# Changing a nanobody against a Lentzea transcriptional activator domain-containing protein

Target, a Lentzea transcriptional activator domain-containing protein (possibly a single domain of it): MCEAEITEVRARYVHNLLALGELRLVTADPVQAWRLADRALRLEPFEPRGHRLALAAALRARNPQRTAETRARVLDSLRQLGVRPDPATEILLRQSVSS

Starting binder, a nanobody of 117 residues: EVQLVESGGGLVQPGGSLRLSCAASGGTNSDDVMGWFRQAPGKEREFVAAIVQDIVFTAYADSVKGRFTISADNSKNTAYLQMNSLKPEDTAVYYCAKIDNADGFDWGQGTLVTVSS

In silico complex, binder last:
Amino acid sequence: MCEAEITEVRARYVHNLLALGELRLVTADPVQAWRLADRALRLEPFEPRGHRLALAAALRARNPQRTAETRARVLDSLRQLGVRPDPATEILLRQSVSS
Amino acid sequence: EVQLVESGGGLVQPGGSLRLSCAASGGTNSDDVMGWFRQAPGKEREFVAAIVQDIVFTAYADSVKGRFTISADNSKNTAYLQMNSLKPEDTAVYYCAKIDNADGFDWGQGTLVTVSS
Repeated sequence: MCEAEITEVRARYVHNLLALGELRLVTADPVQAWRLADRALRLEPFEPRGHRLALAAALRARNPQRTAETRARVLDSLRQLGVRPDPATEILLRQSVSS
Repeated sequence: EVQLVESGGGLVQPGGSLRLSCAASGGTNSDDVMGWFRQAPGKEREFVAAIVQDIVFTAYADSVKGRFTISADNSKNTAYLQMNSLKPEDTAVYYCAKIDNADGFDWGQGTLVTVSS
């Protein structure tokens, strides 16, 4: 398998993890949703969709420690990349402070 | 028990738009997720879109992303699905669902959307 095919397989896998995680979040399994987002972020640390899923899952699970850890992880990733969060991520980051 | 009343379905031409509404009634201790699923003839019910009402988070099926927008009006306990750029493959019965972390799914009766010239 060439490098282009390996990159495509990883991208497809990350996409599938996040799609399943979003479904798990909205069908009442925020703990599993967080685990799927965590796995996706281990492969693609800067993926904004993964950041948003992890934050939303932690908030919906009502887990303050996990919420704080996830917030810190996302902020650290944004700082490393030198970018500002997109509007949807920014909203979730703001909500993660008040939980 | 939550009661869900869907409206807004109908016949529309390809490229057209429809807005579905889902009004929820009945007491609940936790109002978490409002969502839309659809079922085309001969197919299984599939996820379309959902909004988590107590935080700002939405999720969409890949097939509708960019064309459909879910929103909610918490003062009316109502969720909306704005469907733009409709295609014949969007033809289905659309079901509203209310999803509680502890109690599972409550379903509406369904509203038919037909996209045909």

The site is largely helical, with nonpolar target residues such as Leu25, Val26, Leu53 and Ala56 bordered by arginines. The binder meets it with its three CDR loops and part of its framework. Numbering runs sequentially along each chain and follows no antibody scheme.

All structures and binding changes here are computed predictions, not laboratory measurements. Each round alters the reference, the best binder so far, and is compared with it.

## Round 1: D54S

After D54S, the predicted affinity for the target is lower. Asp54 in CDR2 forms a salt bridge with target Arg62, which neutral serine cannot keep. That may matter in the starting design, but the variant has no reliable pose to confirm it.

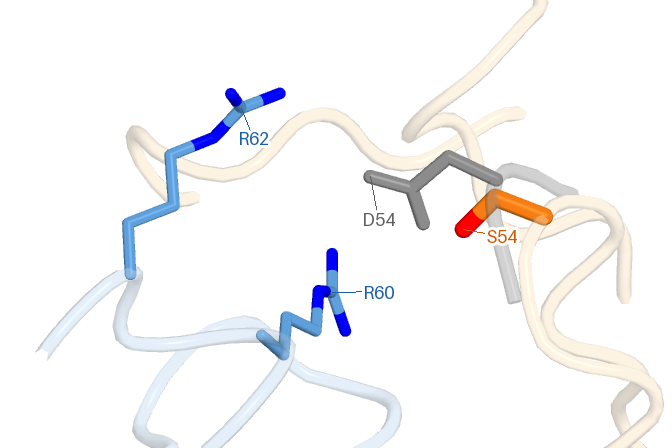
D54S beside target Arg60 and Arg62, with the old side chain gray, the new one orange and target residues blue. Each close-up shows one of several predicted models, with close polar atoms joined by dashes; the text goes by what most predictions agree on, which may be fewer bonds.

## Round 2: I99W

In this model, I99W appears to leave the binder worse at binding the target. Ile99 in CDR3 rests against target Val26 and Thr27. Tryptophan may be too bulky for that spot, though the model cannot place the variant with confidence.

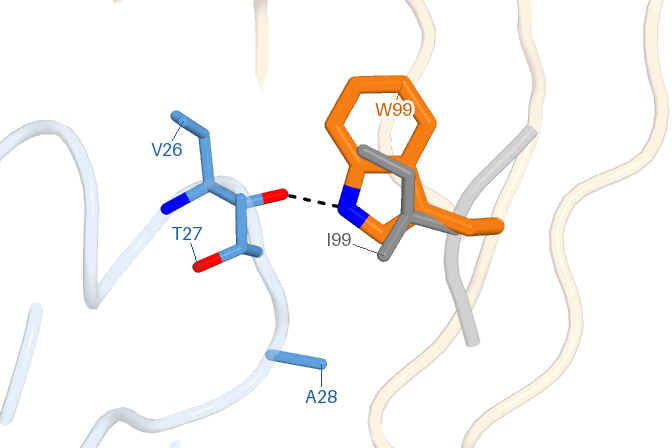
I99W with target Val26, Thr27 and Ala28.

## Round 3: N101Y

N101Y is a predicted loss for binding. Asn101 in CDR3 touches target Ala28 and hydrogen-bonds to target Arg60. A long aromatic side chain is unlikely to reproduce the small amide's geometry, and no dependable pose emerges.

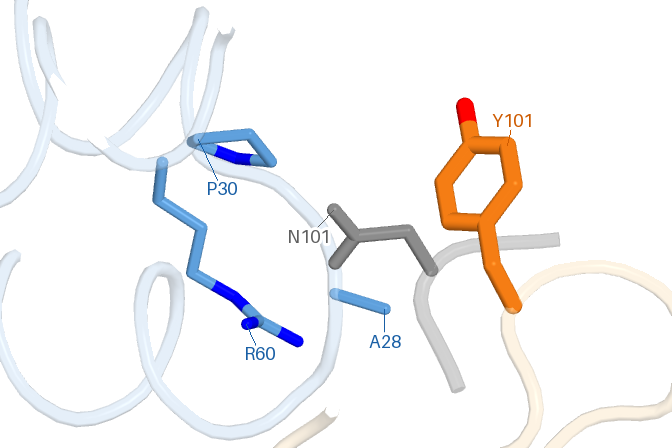
N101Y laid onto the reference pose, near target Ala28, Pro30 and Arg60.

## Round 4: V33I+V52I+F57I

After V33I+V52I+F57I, the computed affinity is lower. In the reference, Val33 in CDR1 touches target Val26, and Val52 in CDR2 touches target Arg60. The binder's Phe57, also in CDR2, lies against target Leu25, Arg52, Leu53 and Ala56. Losing that broad ring is a plausible cost, but the pose is uncertain and the changes cannot be separated.

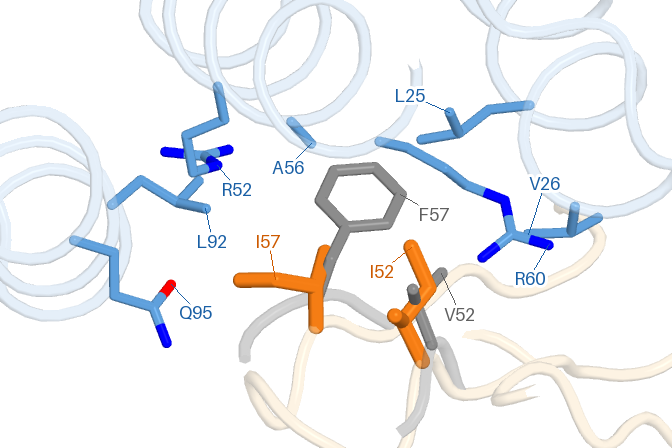
F57I and V52I laid onto the reference pose, with target residues including Leu25, Val26, Ala56 and Arg60.

## Round 5: A50M+F57L+F105E

In this model, A50M+F57L+F105E appears to weaken binding. Methionine adds bulk where Ala50 in CDR2 meets target Val26, and leucine removes the Phe57 ring. Glutamate puts a charge where Phe105 in CDR3 touches target Thr27. Any of these could hurt, and the variant's placement is unresolved.

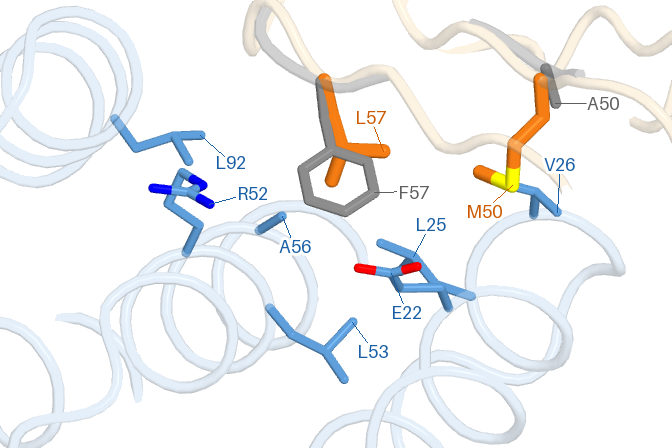
F57L and A50M laid onto the reference pose, with target residues including Leu25, Val26 and Leu53.

## Round 6: V56G+N101T+F105L

V56G+N101T+F105L is a predicted loss for binding. Glycine removes the CDR2 side chain touching target Ile91 and may loosen the loop. Threonine replaces the amide bonded to target Arg60, and leucine the ring beside target Thr27. No trustworthy pose shows which matters most.

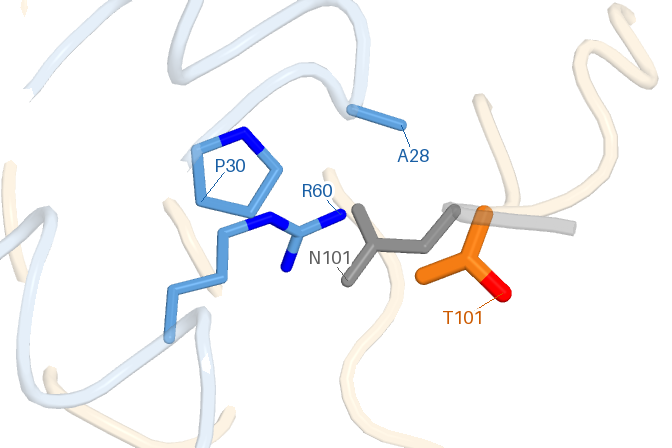
N101T with target Ala28, Pro30 and Arg60.

## Round 7: V33T+V52I+Q53I

After V33T+V52I+Q53I, the predicted affinity is much higher, and this variant becomes the reference. The binder's Thr33 keeps the contact with target Val26. Its Ile52, one carbon larger than valine, still touches target Arg60 and now reaches target Leu25 and Val26. Position 53 in CDR2 has no stable contact before or after.

Target Arg60 also gains a salt bridge with binder Asp54 and loses its hydrogen bond to binder Asn101. Fuller nonpolar packing may explain the gain, but V52I is never tested alone and was also part of the loss in round 4.

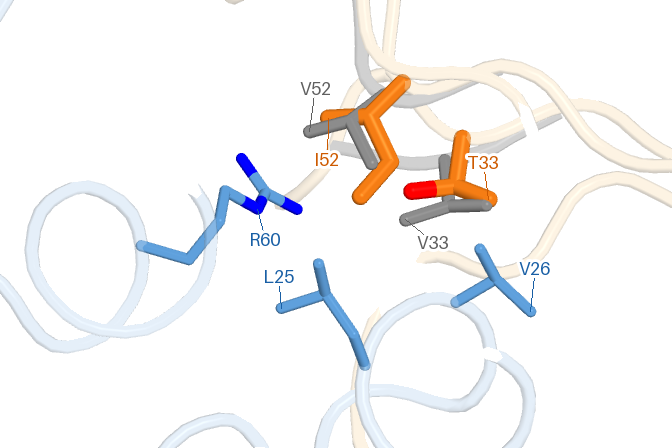
V52I and V33T with target Leu25, Val26 and Arg60.

## Round 8: T33M+I52L+F105Y

In this model, T33M+I52L+F105Y appears to leave the binder far worse at binding. The binder's Thr33 and Ile52, both against target Val26, give way to side chains that lack branching next to the backbone, while the ring by target Thr27 gains a hydroxyl. The fit may depend on exact shape, though the pose is too uncertain to tell.

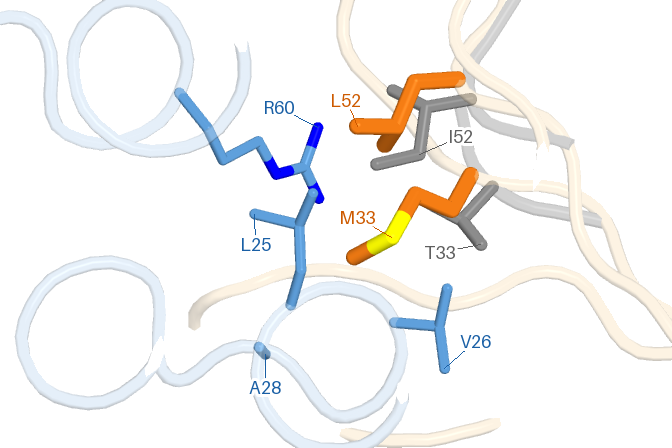
T33M and I52L with target Leu25, Val26, Ala28 and Arg60.

## Round 9: I99F

I99F is a predicted loss for binding. The binder's Ile99 now touches only target Thr27, whereas phenylalanine also reaches target Val26. The extra contact brings no benefit, suggesting, as with tryptophan, that a large ring fits poorly here.

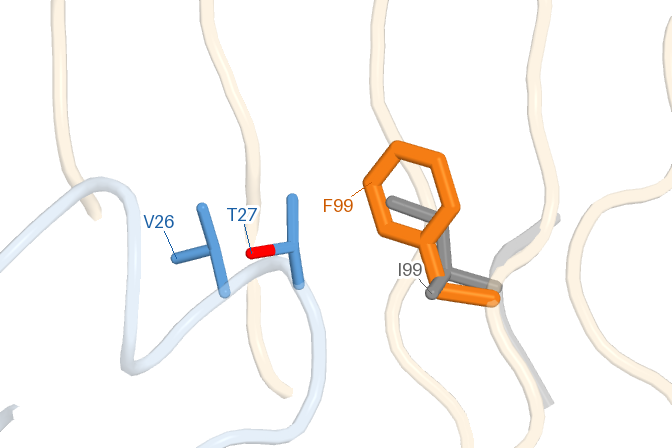
I99F with target Val26 and Thr27.

## Round 10: A50Y+I52W+F57N

After A50Y+I52W+F57N, the modelled affinity is much lower, and no credible pose remains. Large rings replace the binder's Ala50 and Ile52 beside target Val26, while small, polar asparagine replaces Phe57 over target Leu25, Leu53 and Ala56. Crowding and lost nonpolar cover could both contribute.

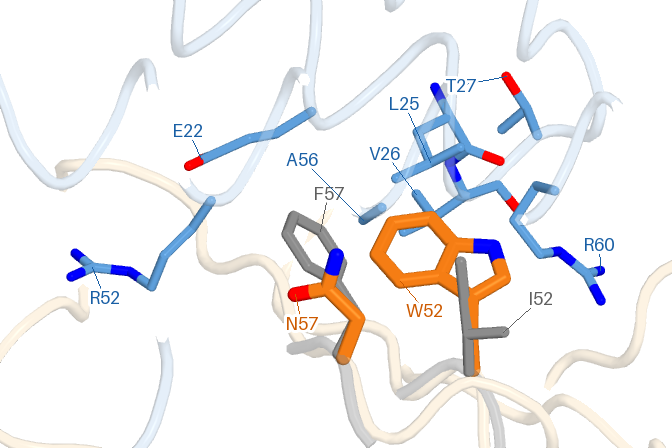
F57N and I52W laid onto the reference pose, with target residues including Leu25, Val26, Ala56 and Arg60.

## Round 11: V56L

In this model, V56L appears to leave the binder better at binding, and it joins the reference. The binder's Val56 only grazes target Ile91, and the longer leucine makes no consistent contact, so the contacts do not explain the gain.

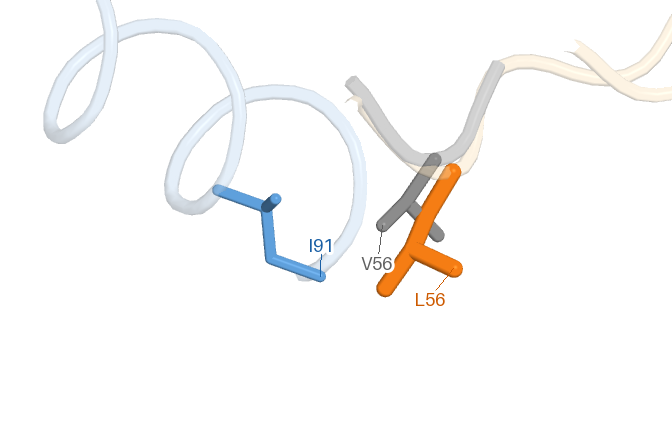
V56L with target Ile91.

## Round 12: I52P+I55V+F57N

I52P+I55V+F57N is a large predicted loss for binding. Proline constrains the CDR2 backbone, valine shortens the side chain lying against target Ala56, Leu59, Leu92 and Gln95, and asparagine again replaces the Phe57 ring. Together they probably dismantle the loop's nonpolar face, although the model settles on no clear pose.

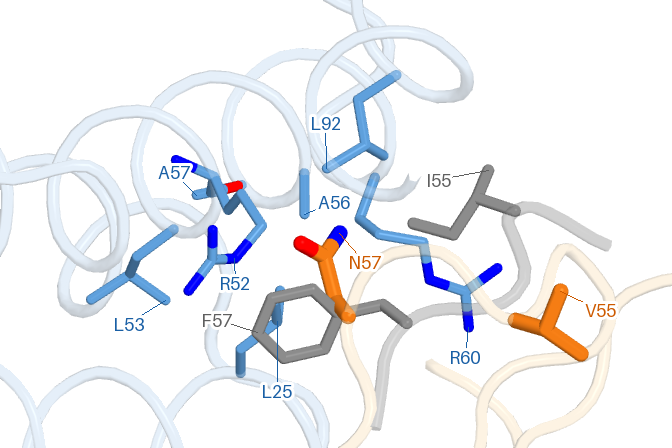
F57N and I55V laid onto the reference pose, with target residues including Leu25, Leu53, Ala56 and Leu92.

## Round 13: D100Y

After D100Y, the predicted affinity is higher, and the change is carried forward. Position 100 in CDR3 only brushes target Ala28, whether as aspartate or tyrosine. Elsewhere, binder Ile55 gains a backbone hydrogen bond to target Gln95, and binder Leu56 settles against target Ile91.

The binder also loses the Asp31 backbone hydrogen bond to target Arg60, the Phe47 contact with target Val26 and the Phe105 contact with target Thr27. The benefit may be indirect, through a shift that favors CDR2.

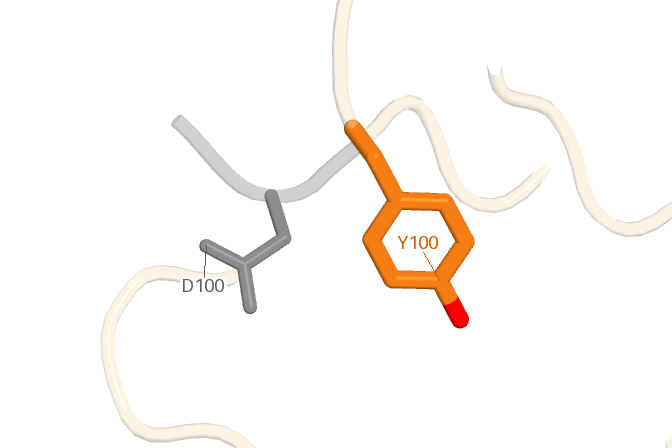
D100Y, with no target residue near enough to draw.

## Round 14: A102R

In this model, A102R appears to weaken binding. Ala102 in CDR3 skims target Thr27, and arginine finds no lasting partner. The binder's Asp31, Phe47 and Phe105 recover the contacts lost in round 13, while its Leu56 leaves target Ile91. Partly reversing that shift may be the cost.

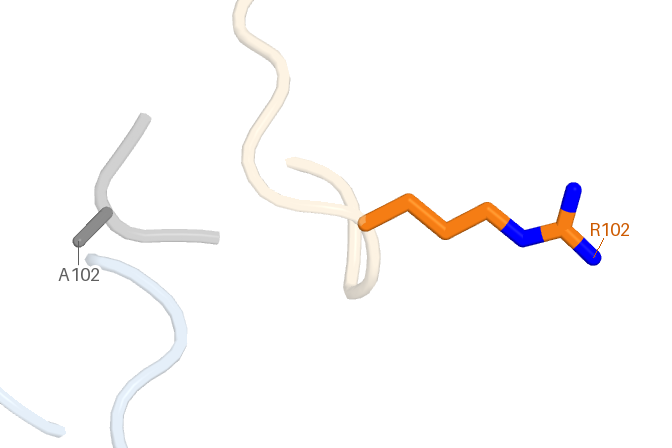
A102R with the reference binder laid onto the variant's pose and no target residue near enough to draw.

## Round 15: F105L

F105L is a large predicted loss for binding. Neither side chain holds a steady target contact, and binder Phe47 even regains target Val26. The interface does not account for the drop; the ring may instead support the shape of CDR3.

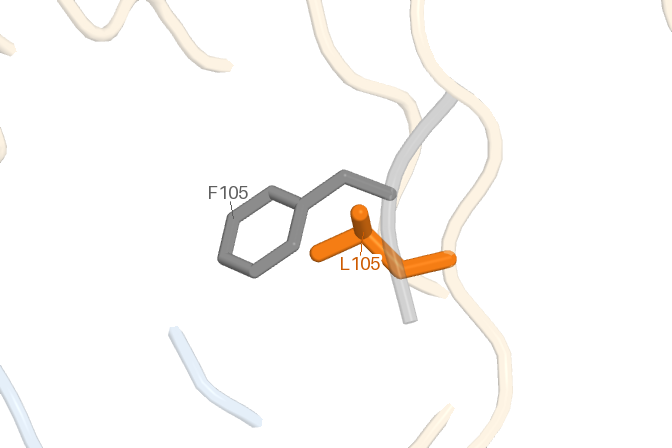
F105L, with no target residue near enough to draw.

## Round 16: D54E

After D54E, the computed affinity is much lower. By now, binder Asp54 only grazes target Arg62 and Gln95. Glutamate keeps the charge but is longer, and the binder adopts a different pose, where Glu54 forms a salt bridge with target Arg12 and a hydrogen bond with target Asn16. These bonds apparently do not make up for leaving the earlier arrangement.

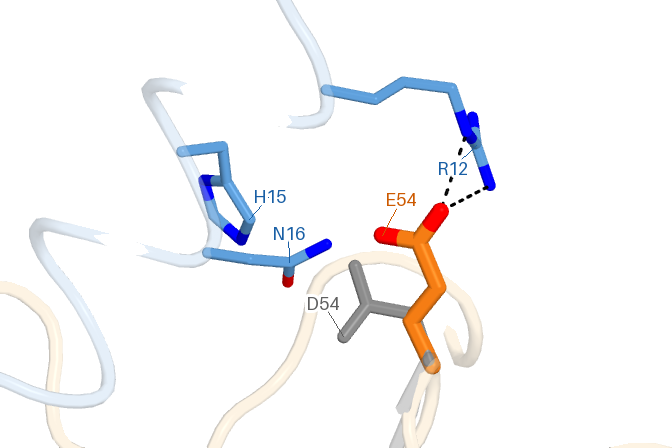
D54E with the reference binder laid onto the variant's pose, near target Arg12, His15 and Asn16.

## Round 17: D32S+D54S+A102R

In this model, D32S+D54S+A102R appears to leave binding about the same, so the reference stays. In CDR1, Ser32 brushes target Arg60, where aspartate had no stable contact. The binder's Ser54 skims target Gln95, and its Arg102 sits near the like-charged target Arg24.

D54S and A102R were each predicted losses alone. Asp54 may matter less now that it has no salt bridge, or the changes may offset one another.

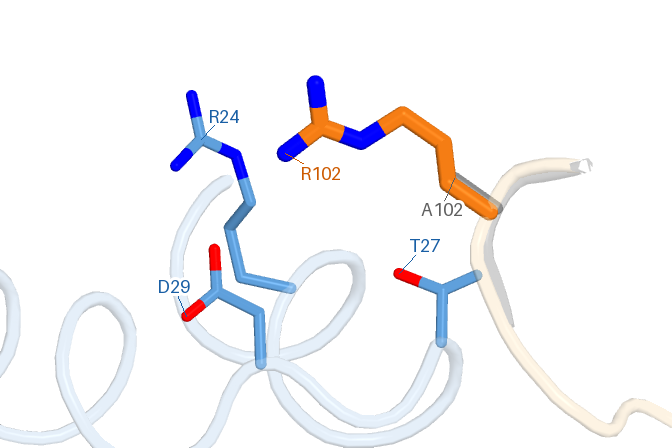
A102R with target Arg24, Thr27 and Asp29.

## Round 18: I99F

I99F, on this newer reference, is a large predicted loss for binding. The ring again adds target Val26 to the Thr27 contact, and binder Phe47 regains target Val26. However, binder Ile55 loses its backbone hydrogen bond to target Gln95, and binder Ala59 leaves target Glu22. Bulk in CDR3 may unseat CDR2.

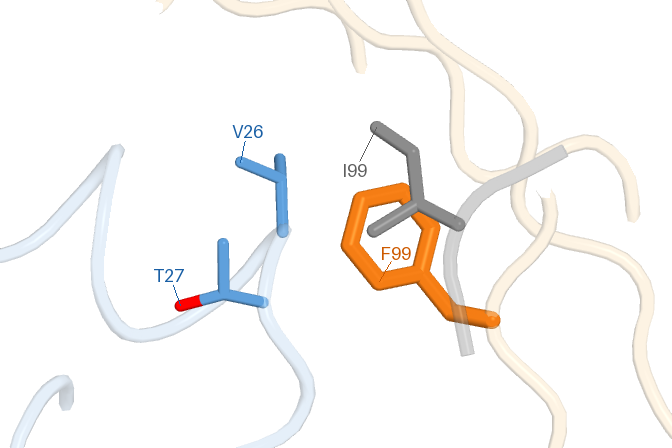
I99F with target Val26 and Thr27.

## The resulting binder

The best design is the round 13 reference, carrying V33T+V52I+Q53I+V56L+D100Y. It is predicted to bind far better than the start, with a confidently modelled interface.

Final sequence: EVQLVESGGGLVQPGGSLRLSCAASGGTNSDDTMGWFRQAPGKEREFVAAIIIDILFTAYADSVKGRFTISADNSKNTAYLQMNSLKPEDTAVYYCAKIYNADGFDWGQGTLVTVSS

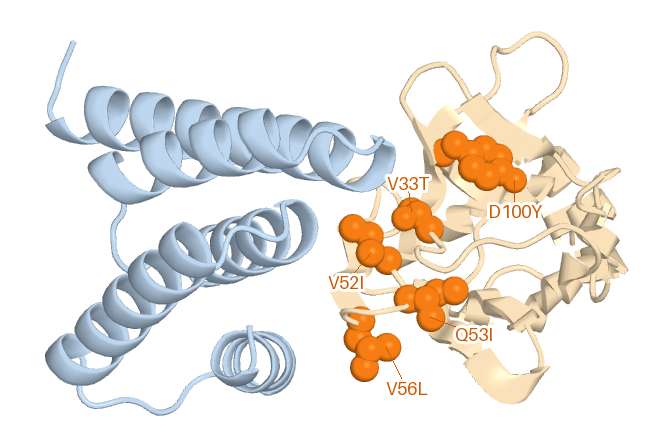
The final complex, with the target pale blue, the binder pale orange and side chains that differ from the start as orange spheres.

## What this target wants from a binder

The predictions favor a nonpolar CDR2 face. The binder's Phe57 covers target Glu22, Leu25, Arg52, Leu53 and Ala56, and every variant replacing it fares worse, though always with other changes. Its Ile52 spans target Leu25, Val26 and Arg60, Ile55 meets target Ala56 and Gln95, and Leu56 touches target Ile91.

Around target Val26 and Thr27, the predictions favor modest side chains: Ala50, Ile99 and Thr33, which in the final model also hydrogen-bonds to target Arg60. In the framework, Phe47 touches target Leu23 and Asp62 hydrogen-bonds to target His15, while Lys65 remains near the like-charged target Arg49; none of these is tested. Tyr100 and Phe105 are favored despite little direct contact.

The predictions argue against large rings at binder position 99, tyrosine at 101, glutamate at 54, leucine at 105 and arginine alone at 102. They favor changes that keep CDR2 seated over those that merely add a contact.